Interviewer: What surface does this nanobody cover on its target, a phage tail assembly chaperone from Kaistia?

Designer: A mostly helical face, with aromatic and aliphatic side chains bordered by charged ones. The structures and outcomes are all predictions, with no affinity measurements behind them.

Interviewer: Here is the target: MATREDPDEATRFVWDAFWCLTTDRPVGFATGPIPWTAIDRFAIRHRLDDADSFERFHALIRAMDSTYLDHLEREREKARKDQPHNGNA

And the starting nanobody: QVQLVESGGGLVQAGGSLRLSCAASGSIDFIFRMGWYRQAPGKQRELVAVIYAGVVTDYADSVEGRSTISSDNAKNTVYLQLSSLKPEDTAVYYCNANVVQFGGPAVLSSYWGQGTQVTVSS

Numbering is sequential along each chain, with no antibody scheme. In the opening trial, do Asp29Lys and Phe102Tyr weaken the interaction?

Designer: Yes, it is predicted to weaken. In CDR1, Asp29 loses its salt bridge to the target's Arg74, and the lysine lies against target His71. In CDR3, Phe102 nestles among the target's Trp19, Thr67, Tyr68 and His71, whereas tyrosine leaves that site and only grazes Glu75. Either loss could be responsible.

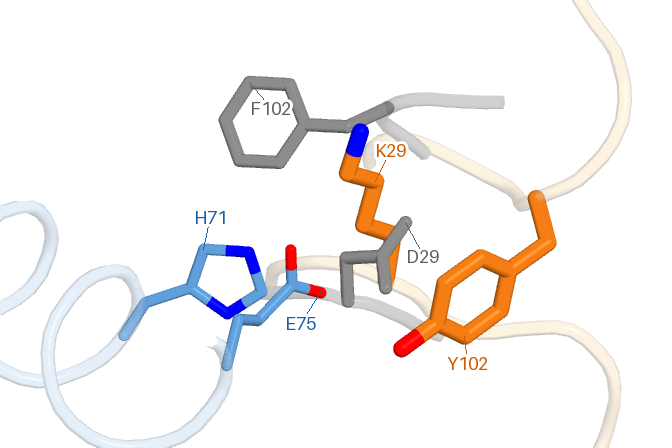
Asp29Lys and Phe102Tyr near target His71 and Glu75, the old binder overlaid on the new pose, with old side chains gray, new ones orange and target residues blue. Here and below, any dashes link polar atoms that lie close in one sampled model; the text goes by what most predictions agree on, which may be fewer bonds.

Interviewer: After Ala106Asp and Ser109Phe, both in CDR3, does it bind more or less avidly?

Designer: Less avidly, the predictions suggest. Ala106 rests against the target's Trp15 and Trp19, but aspartate pairs with target Arg4 instead, and the pose shifts. Phenylalanine gives up Ser109's hydrogen bond to Arg4. The new salt bridge apparently cannot cover those losses.

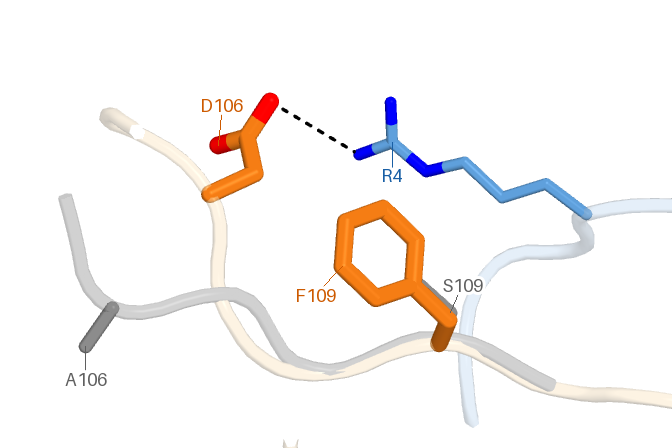
Ala106Asp and Ser109Phe beside target Arg4, the old binder overlaid on the new pose.

Interviewer: Tighter or looser binding after Val56Leu?

Designer: Neither, as modelled, so valine stays. Both versions of this CDR2 side chain touch the target's Arg56 and Leu60, and the extra carbon adds no partner.

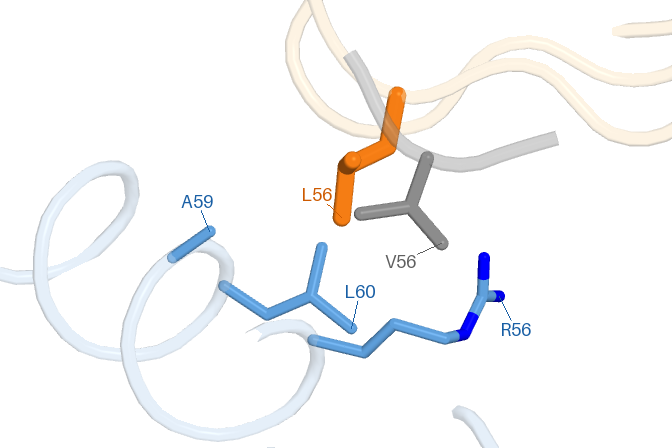
Val56Leu with target Arg56, Ala59 and Leu60.

Interviewer: Would a variant with Arg33Ser, Tyr52Gly and Val107Ala be preferred over the working design?

Designer: No, the working design is predicted to bind better. Serine drops Arg33's salt bridge to target Asp8, and glycine removes Tyr52's contact with target Leu60. Binder Asp58 also loses its salt bridge to target Arg56. Ala107 settles against target Trp15, but that seems little compensation.

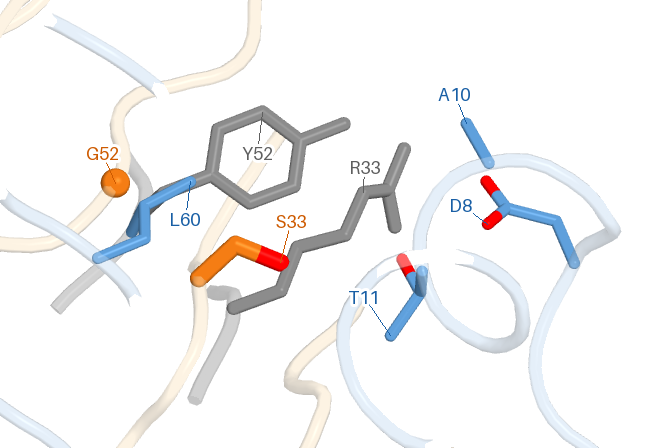
Arg33Ser and Tyr52Gly with target Asp8, Ala10, Thr11 and Leu60.

Interviewer: Do Ala53Phe and Phe102Ala weaken the interaction?

Designer: Yes, severely in the prediction, which yields no reliable pose. Ala53 only skims the target's Leu60 and Ala63, and a ring may not fit there. Alanine at 102 strips away the ring that meets the target's Trp19 and Tyr68. This trial cannot separate the two effects.

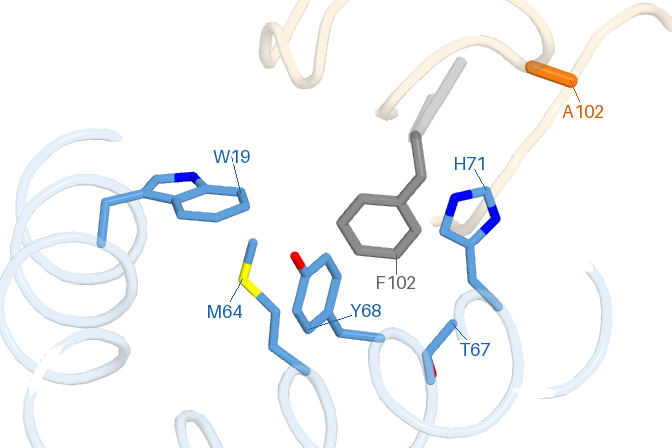
Phe102Ala overlaid on the earlier pose, with target Trp19, Met64, Thr67, Tyr68 and His71.

Interviewer: After Phe32Met, does it bind more or less avidly?

Designer: More avidly, by prediction, so this becomes the working design. Phenylalanine touches the target's Thr11, Val14 and Leu60. Methionine keeps the first two and trades Leu60 for Trp15 and Met64. A flexible chain probably fits this hydrophobic recess better than a rigid ring, even though binder Asp29 loses its salt bridge.

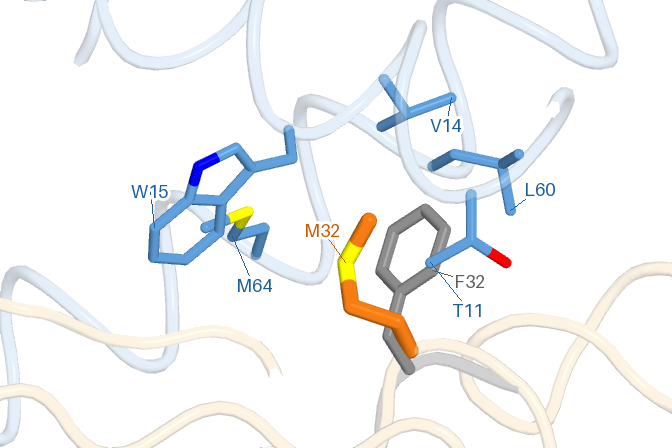
Phe32Met with target Thr11, Val14, Trp15, Leu60 and Met64.

Interviewer: Tighter or looser after Ala106Leu?

Designer: Much looser, as computed. Leucine meets the same target residues as alanine, Trp15 and Trp19, while binder Phe102 loses touch with target Met64. The contacts hardly explain so large a drop, though extra bulk may crowd the loop.

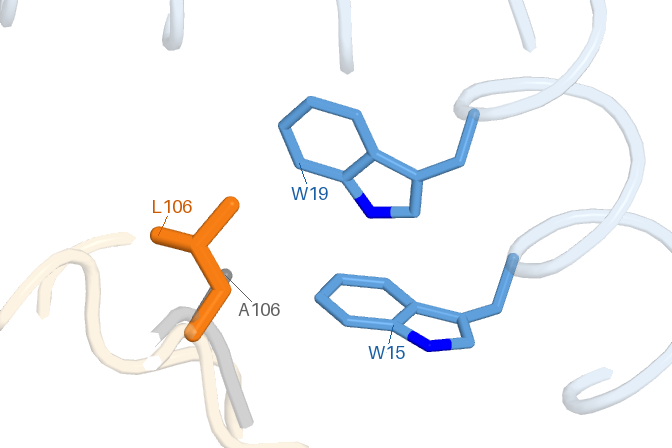
Ala106Leu against target Trp15 and Trp19.

Interviewer: Would Phe102Arg be preferred over the working design?

Designer: No, the working design is expected to bind far better, and the variant has no dependable pose. Phenylalanine sits among the target's Trp19, Met64, Thr67, Tyr68 and His71. That largely nonpolar pocket presumably offers little to a charged side chain.

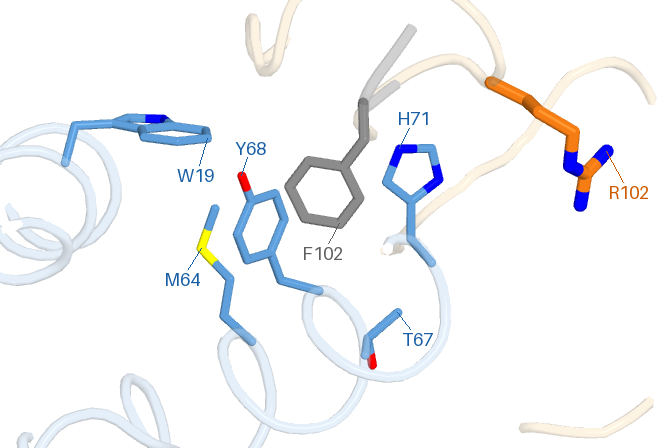
Phe102Arg overlaid on the earlier pose, with target Trp19, Met64, Thr67, Tyr68 and His71.

Interviewer: Do Asn98His and Val107Thr weaken the interaction?

Designer: No, it is predicted to tighten, and both carry forward. In CDR3, histidine still touches target Thr11 but lacks asparagine's hydrogen bond to it and contact with target Pro7. Binder Arg33 now hydrogen-bonds to Thr11 and the Pro7 backbone, and framework Leu47 reaches Pro7. Residue 107 only brushes target Trp15 either way. The gain may come from the neighbours resettling, but neither mutation is isolated.

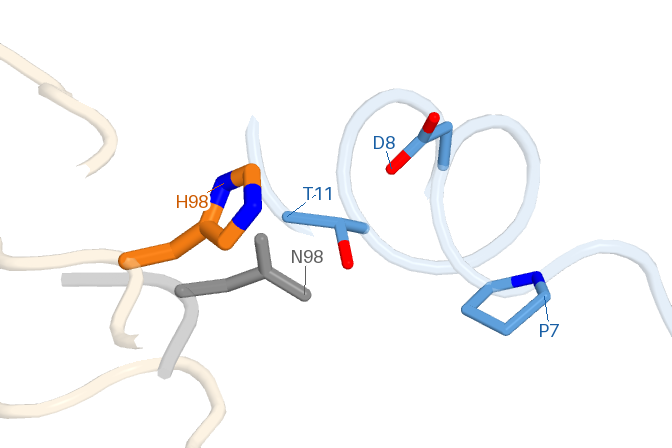
Asn98His with target Pro7, Asp8 and Thr11.

Interviewer: After Arg33Tyr and Leu108Tyr, is binding more or less avid?

Designer: Less avid, the modelling suggests. Tyr33 lies against the target's Pro7 and Thr11, but loses arginine's hydrogen bonds and its salt bridge to Asp8. Tyr108 keeps leucine's contact with target Trp15, adds Arg12 and hydrogen-bonds to Thr11. Those gains evidently fall short, perhaps because two new rings crowd Thr11.

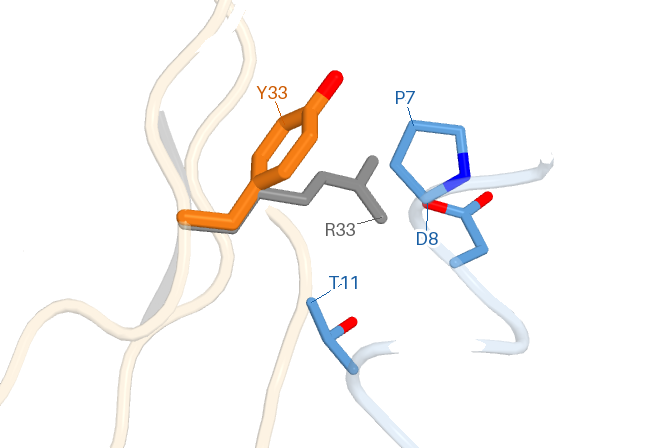
Arg33Tyr with target Pro7, Asp8 and Thr11.

Interviewer: Tighter or looser after Arg33Ser, Tyr59Arg and Phe102Trp?

Designer: Tighter, as predicted, and all three join the working design. Tryptophan keeps phenylalanine's partners, extends to the target's Trp15 and Phe18, and hydrogen-bonds to Thr67 and, through backbone, His71. Binder Asp29 regains its salt bridge. Ser33 surrenders arginine's polar contacts, and Arg59 loses a backbone hydrogen bond to target Arg4. The fuller pocket is a plausible cause, though this trial alone cannot establish it.

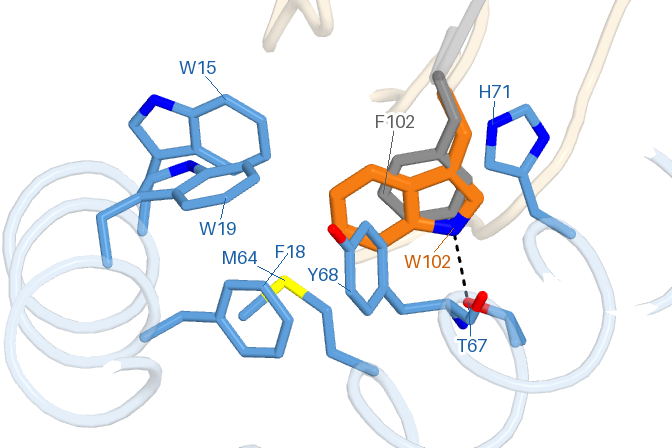
Phe102Trp with target Trp15, Phe18, Trp19, Met64, Thr67, Tyr68 and His71.

Interviewer: Would a variant with Tyr52Asp and Leu108Ile be preferred?

Designer: No, predicted binding favors the working design. Tyr52 spans the target's Pro7, Ala10, Thr11 and Leu60. Aspartate keeps only Leu60 and forms a salt bridge with target Arg56. Isoleucine loses leucine's contact with target Arg12, and the pose shifts. A charge pair seems a poor exchange for broad packing.

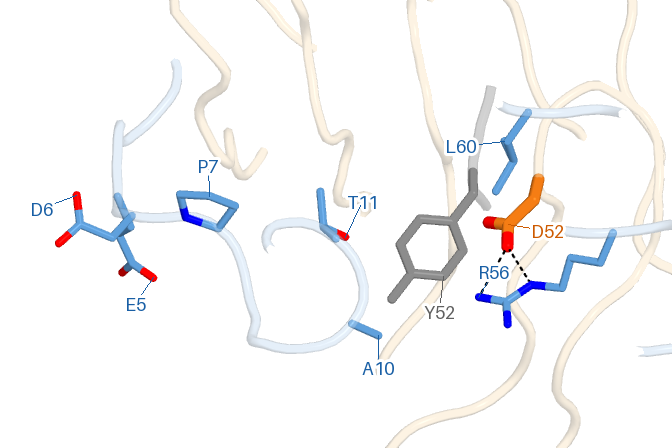
Tyr52Asp with target Pro7, Ala10, Thr11, Arg56 and Leu60.

Interviewer: Do Phe30Leu and Thr107Ile weaken the interaction?

Designer: Yes, in the prediction they do. In CDR1, Phe30 covers the target's Ala63, Met64 and Thr67, and leucine misses Thr67. Isoleucine presses closer than threonine to target Trp15, while binder Met32 loses that contact. Which change matters is unclear.

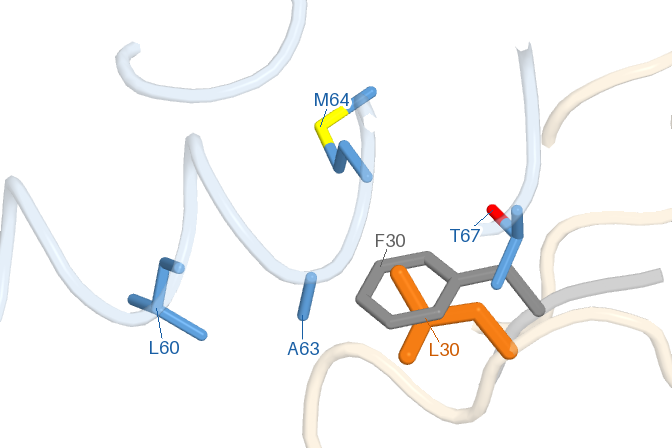
Phe30Leu with target Leu60, Ala63, Met64 and Thr67.

Interviewer: After Thr57Ser and Thr107Arg, does it bind more or less avidly?

Designer: Apparently neither; modelled binding looks unchanged, and the working design stands. Thr57 only grazes target Arg56, and serine has no lasting contact. Arg107, like threonine, just brushes target Trp15. Both positions seem peripheral.

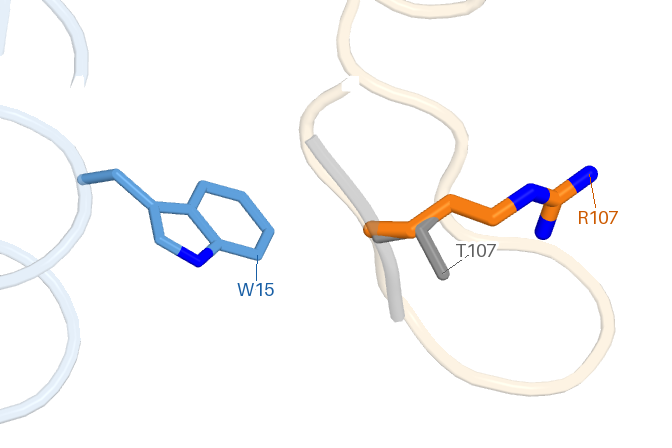
Thr107Arg beside target Trp15.

Interviewer: Tighter or looser after Trp102Val?

Designer: Far looser, by prediction. Of tryptophan's partners on the target, valine retains only His71. The hydrogen bonds go and the pose shifts. Hydrophobicity alone seems insufficient when the side chain is too short to fill the pocket.

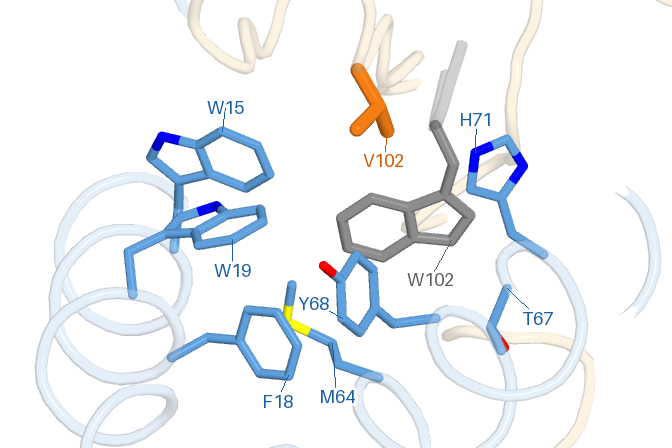
Trp102Val with target Trp15, Phe18, Trp19, Met64, Thr67, Tyr68 and His71.

Interviewer: Would a variant with Phe30Val and Ala53Glu be preferred?

Designer: No, neither design is predicted to bind better, so nothing changes. Valine keeps the target's Ala63 and Thr67 but loses Met64. Glutamate keeps alanine's contact with target Leu60 and adds Ala63. The changes may offset each other, or both may matter little.

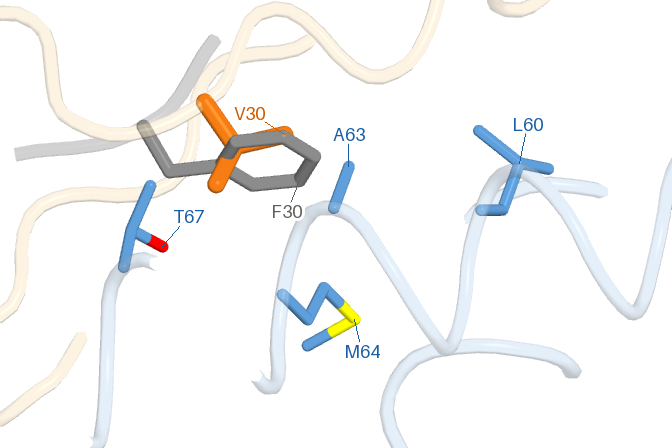
Phe30Val with target Leu60, Ala63, Met64 and Thr67.

Interviewer: Do Ser33Tyr and Trp102Phe weaken the interaction?

Designer: Yes, the computed interaction is weaker. Tyrosine touches the target's Pro7 and Thr11, where serine hardly reaches. Phenylalanine gives up tryptophan's hydrogen bonds and its contacts with target Trp15 and Phe18. That fits a preference for tryptophan, although tyrosine at 33 could share the blame.

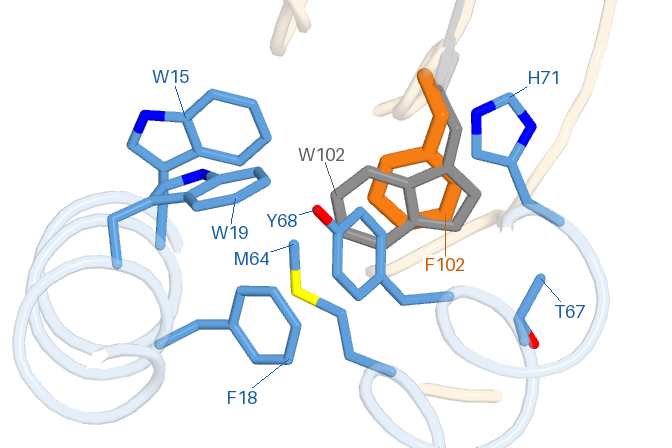
Trp102Phe with target Trp15, Phe18, Trp19, Met64, Thr67, Tyr68 and His71.

Interviewer: After Ala53Asp, is binding more or less avid?

Designer: Neither, as far as the prediction shows, and alanine stays. Alanine touches target Leu60, while aspartate only skims Leu60 and Ala63. Binder Phe30 and Met32 pick up Leu60, which may compensate.

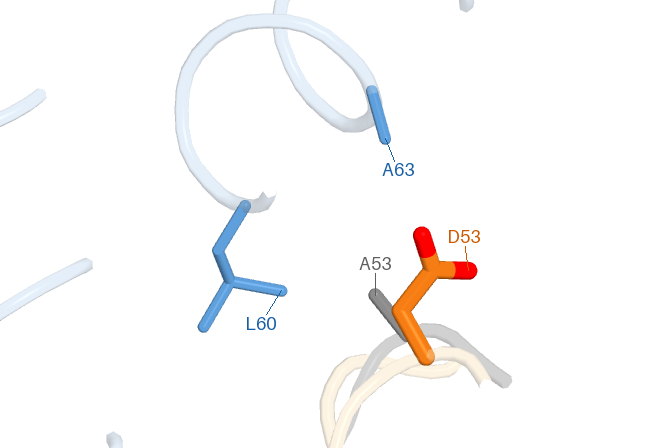
Ala53Asp beside target Leu60 and Ala63.

Interviewer: Tighter or looser after Phe30Trp?

Designer: Neither, in the model, so phenylalanine stays. The larger ring covers the same target residues, Ala63, Met64 and Thr67, and binder Asp29 loses its salt bridge. Extra size seems to buy nothing here.

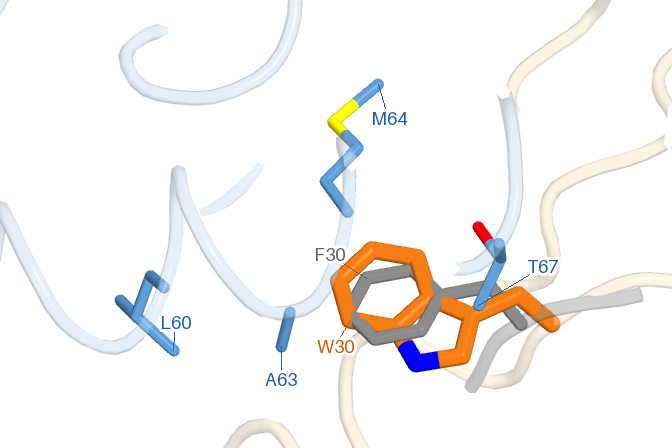
Phe30Trp with target Leu60, Ala63, Met64 and Thr67.

Interviewer: Which design comes out best overall?

Designer: The one carrying Phe32Met, Arg33Ser, Tyr59Arg, Asn98His, Phe102Trp and Val107Thr. It is predicted to bind far better than the start, with a confidently modelled interface.

Its sequence is: QVQLVESGGGLVQAGGSLRLSCAASGSIDFIMSMGWYRQAPGKQRELVAVIYAGVVTDRADSVEGRSTISSDNAKNTVYLQLSSLKPEDTAVYYCNAHVVQWGGPATLSSYWGQGTQVTVSS

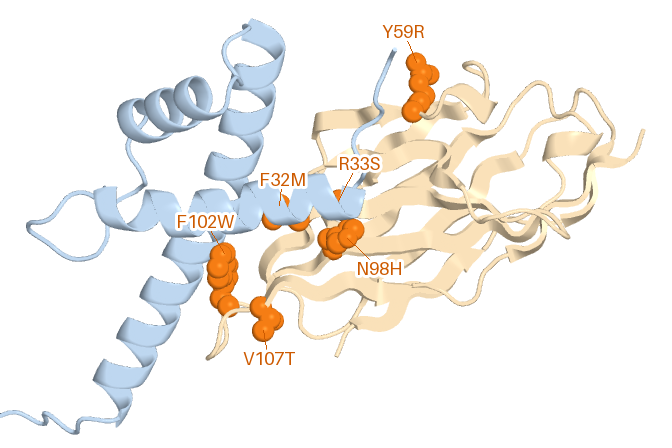
The final complex, with the target pale blue, the binder pale orange and side chains that differ from the start as orange spheres.

Interviewer: What does this target want from a binder?

Designer: Above all, the predictions favor a large aromatic at binder position 102, best of all tryptophan, filling the pocket lined by the target's Trp15, Phe18, Trp19, Met64, Thr67, Tyr68 and His71. Nearby, they favor flexible, hydrophobic methionine at 32 and small alanine at 106.

Binder Tyr52 supplies a broad ring across the target's Pro7, Ala10, Thr11 and Leu60. Binder Leu108 and His98 also meet Thr11, with the histidine hydrogen-bonding to target Asp8. Position 30 lays a hydrophobic side chain on target Ala63 and Thr67, with some latitude in size. At the edges, binder Asp29 and Asp58 pair with target Arg74 and Arg56, though the first of those bridges appears dispensable. Binder positions 53, 56, 57 and 107 tolerate some variation.

The predictions disfavor small or charged residues at 102, bulk at 106, and combinations that trade nonpolar packing at 52 or 106 for a salt bridge.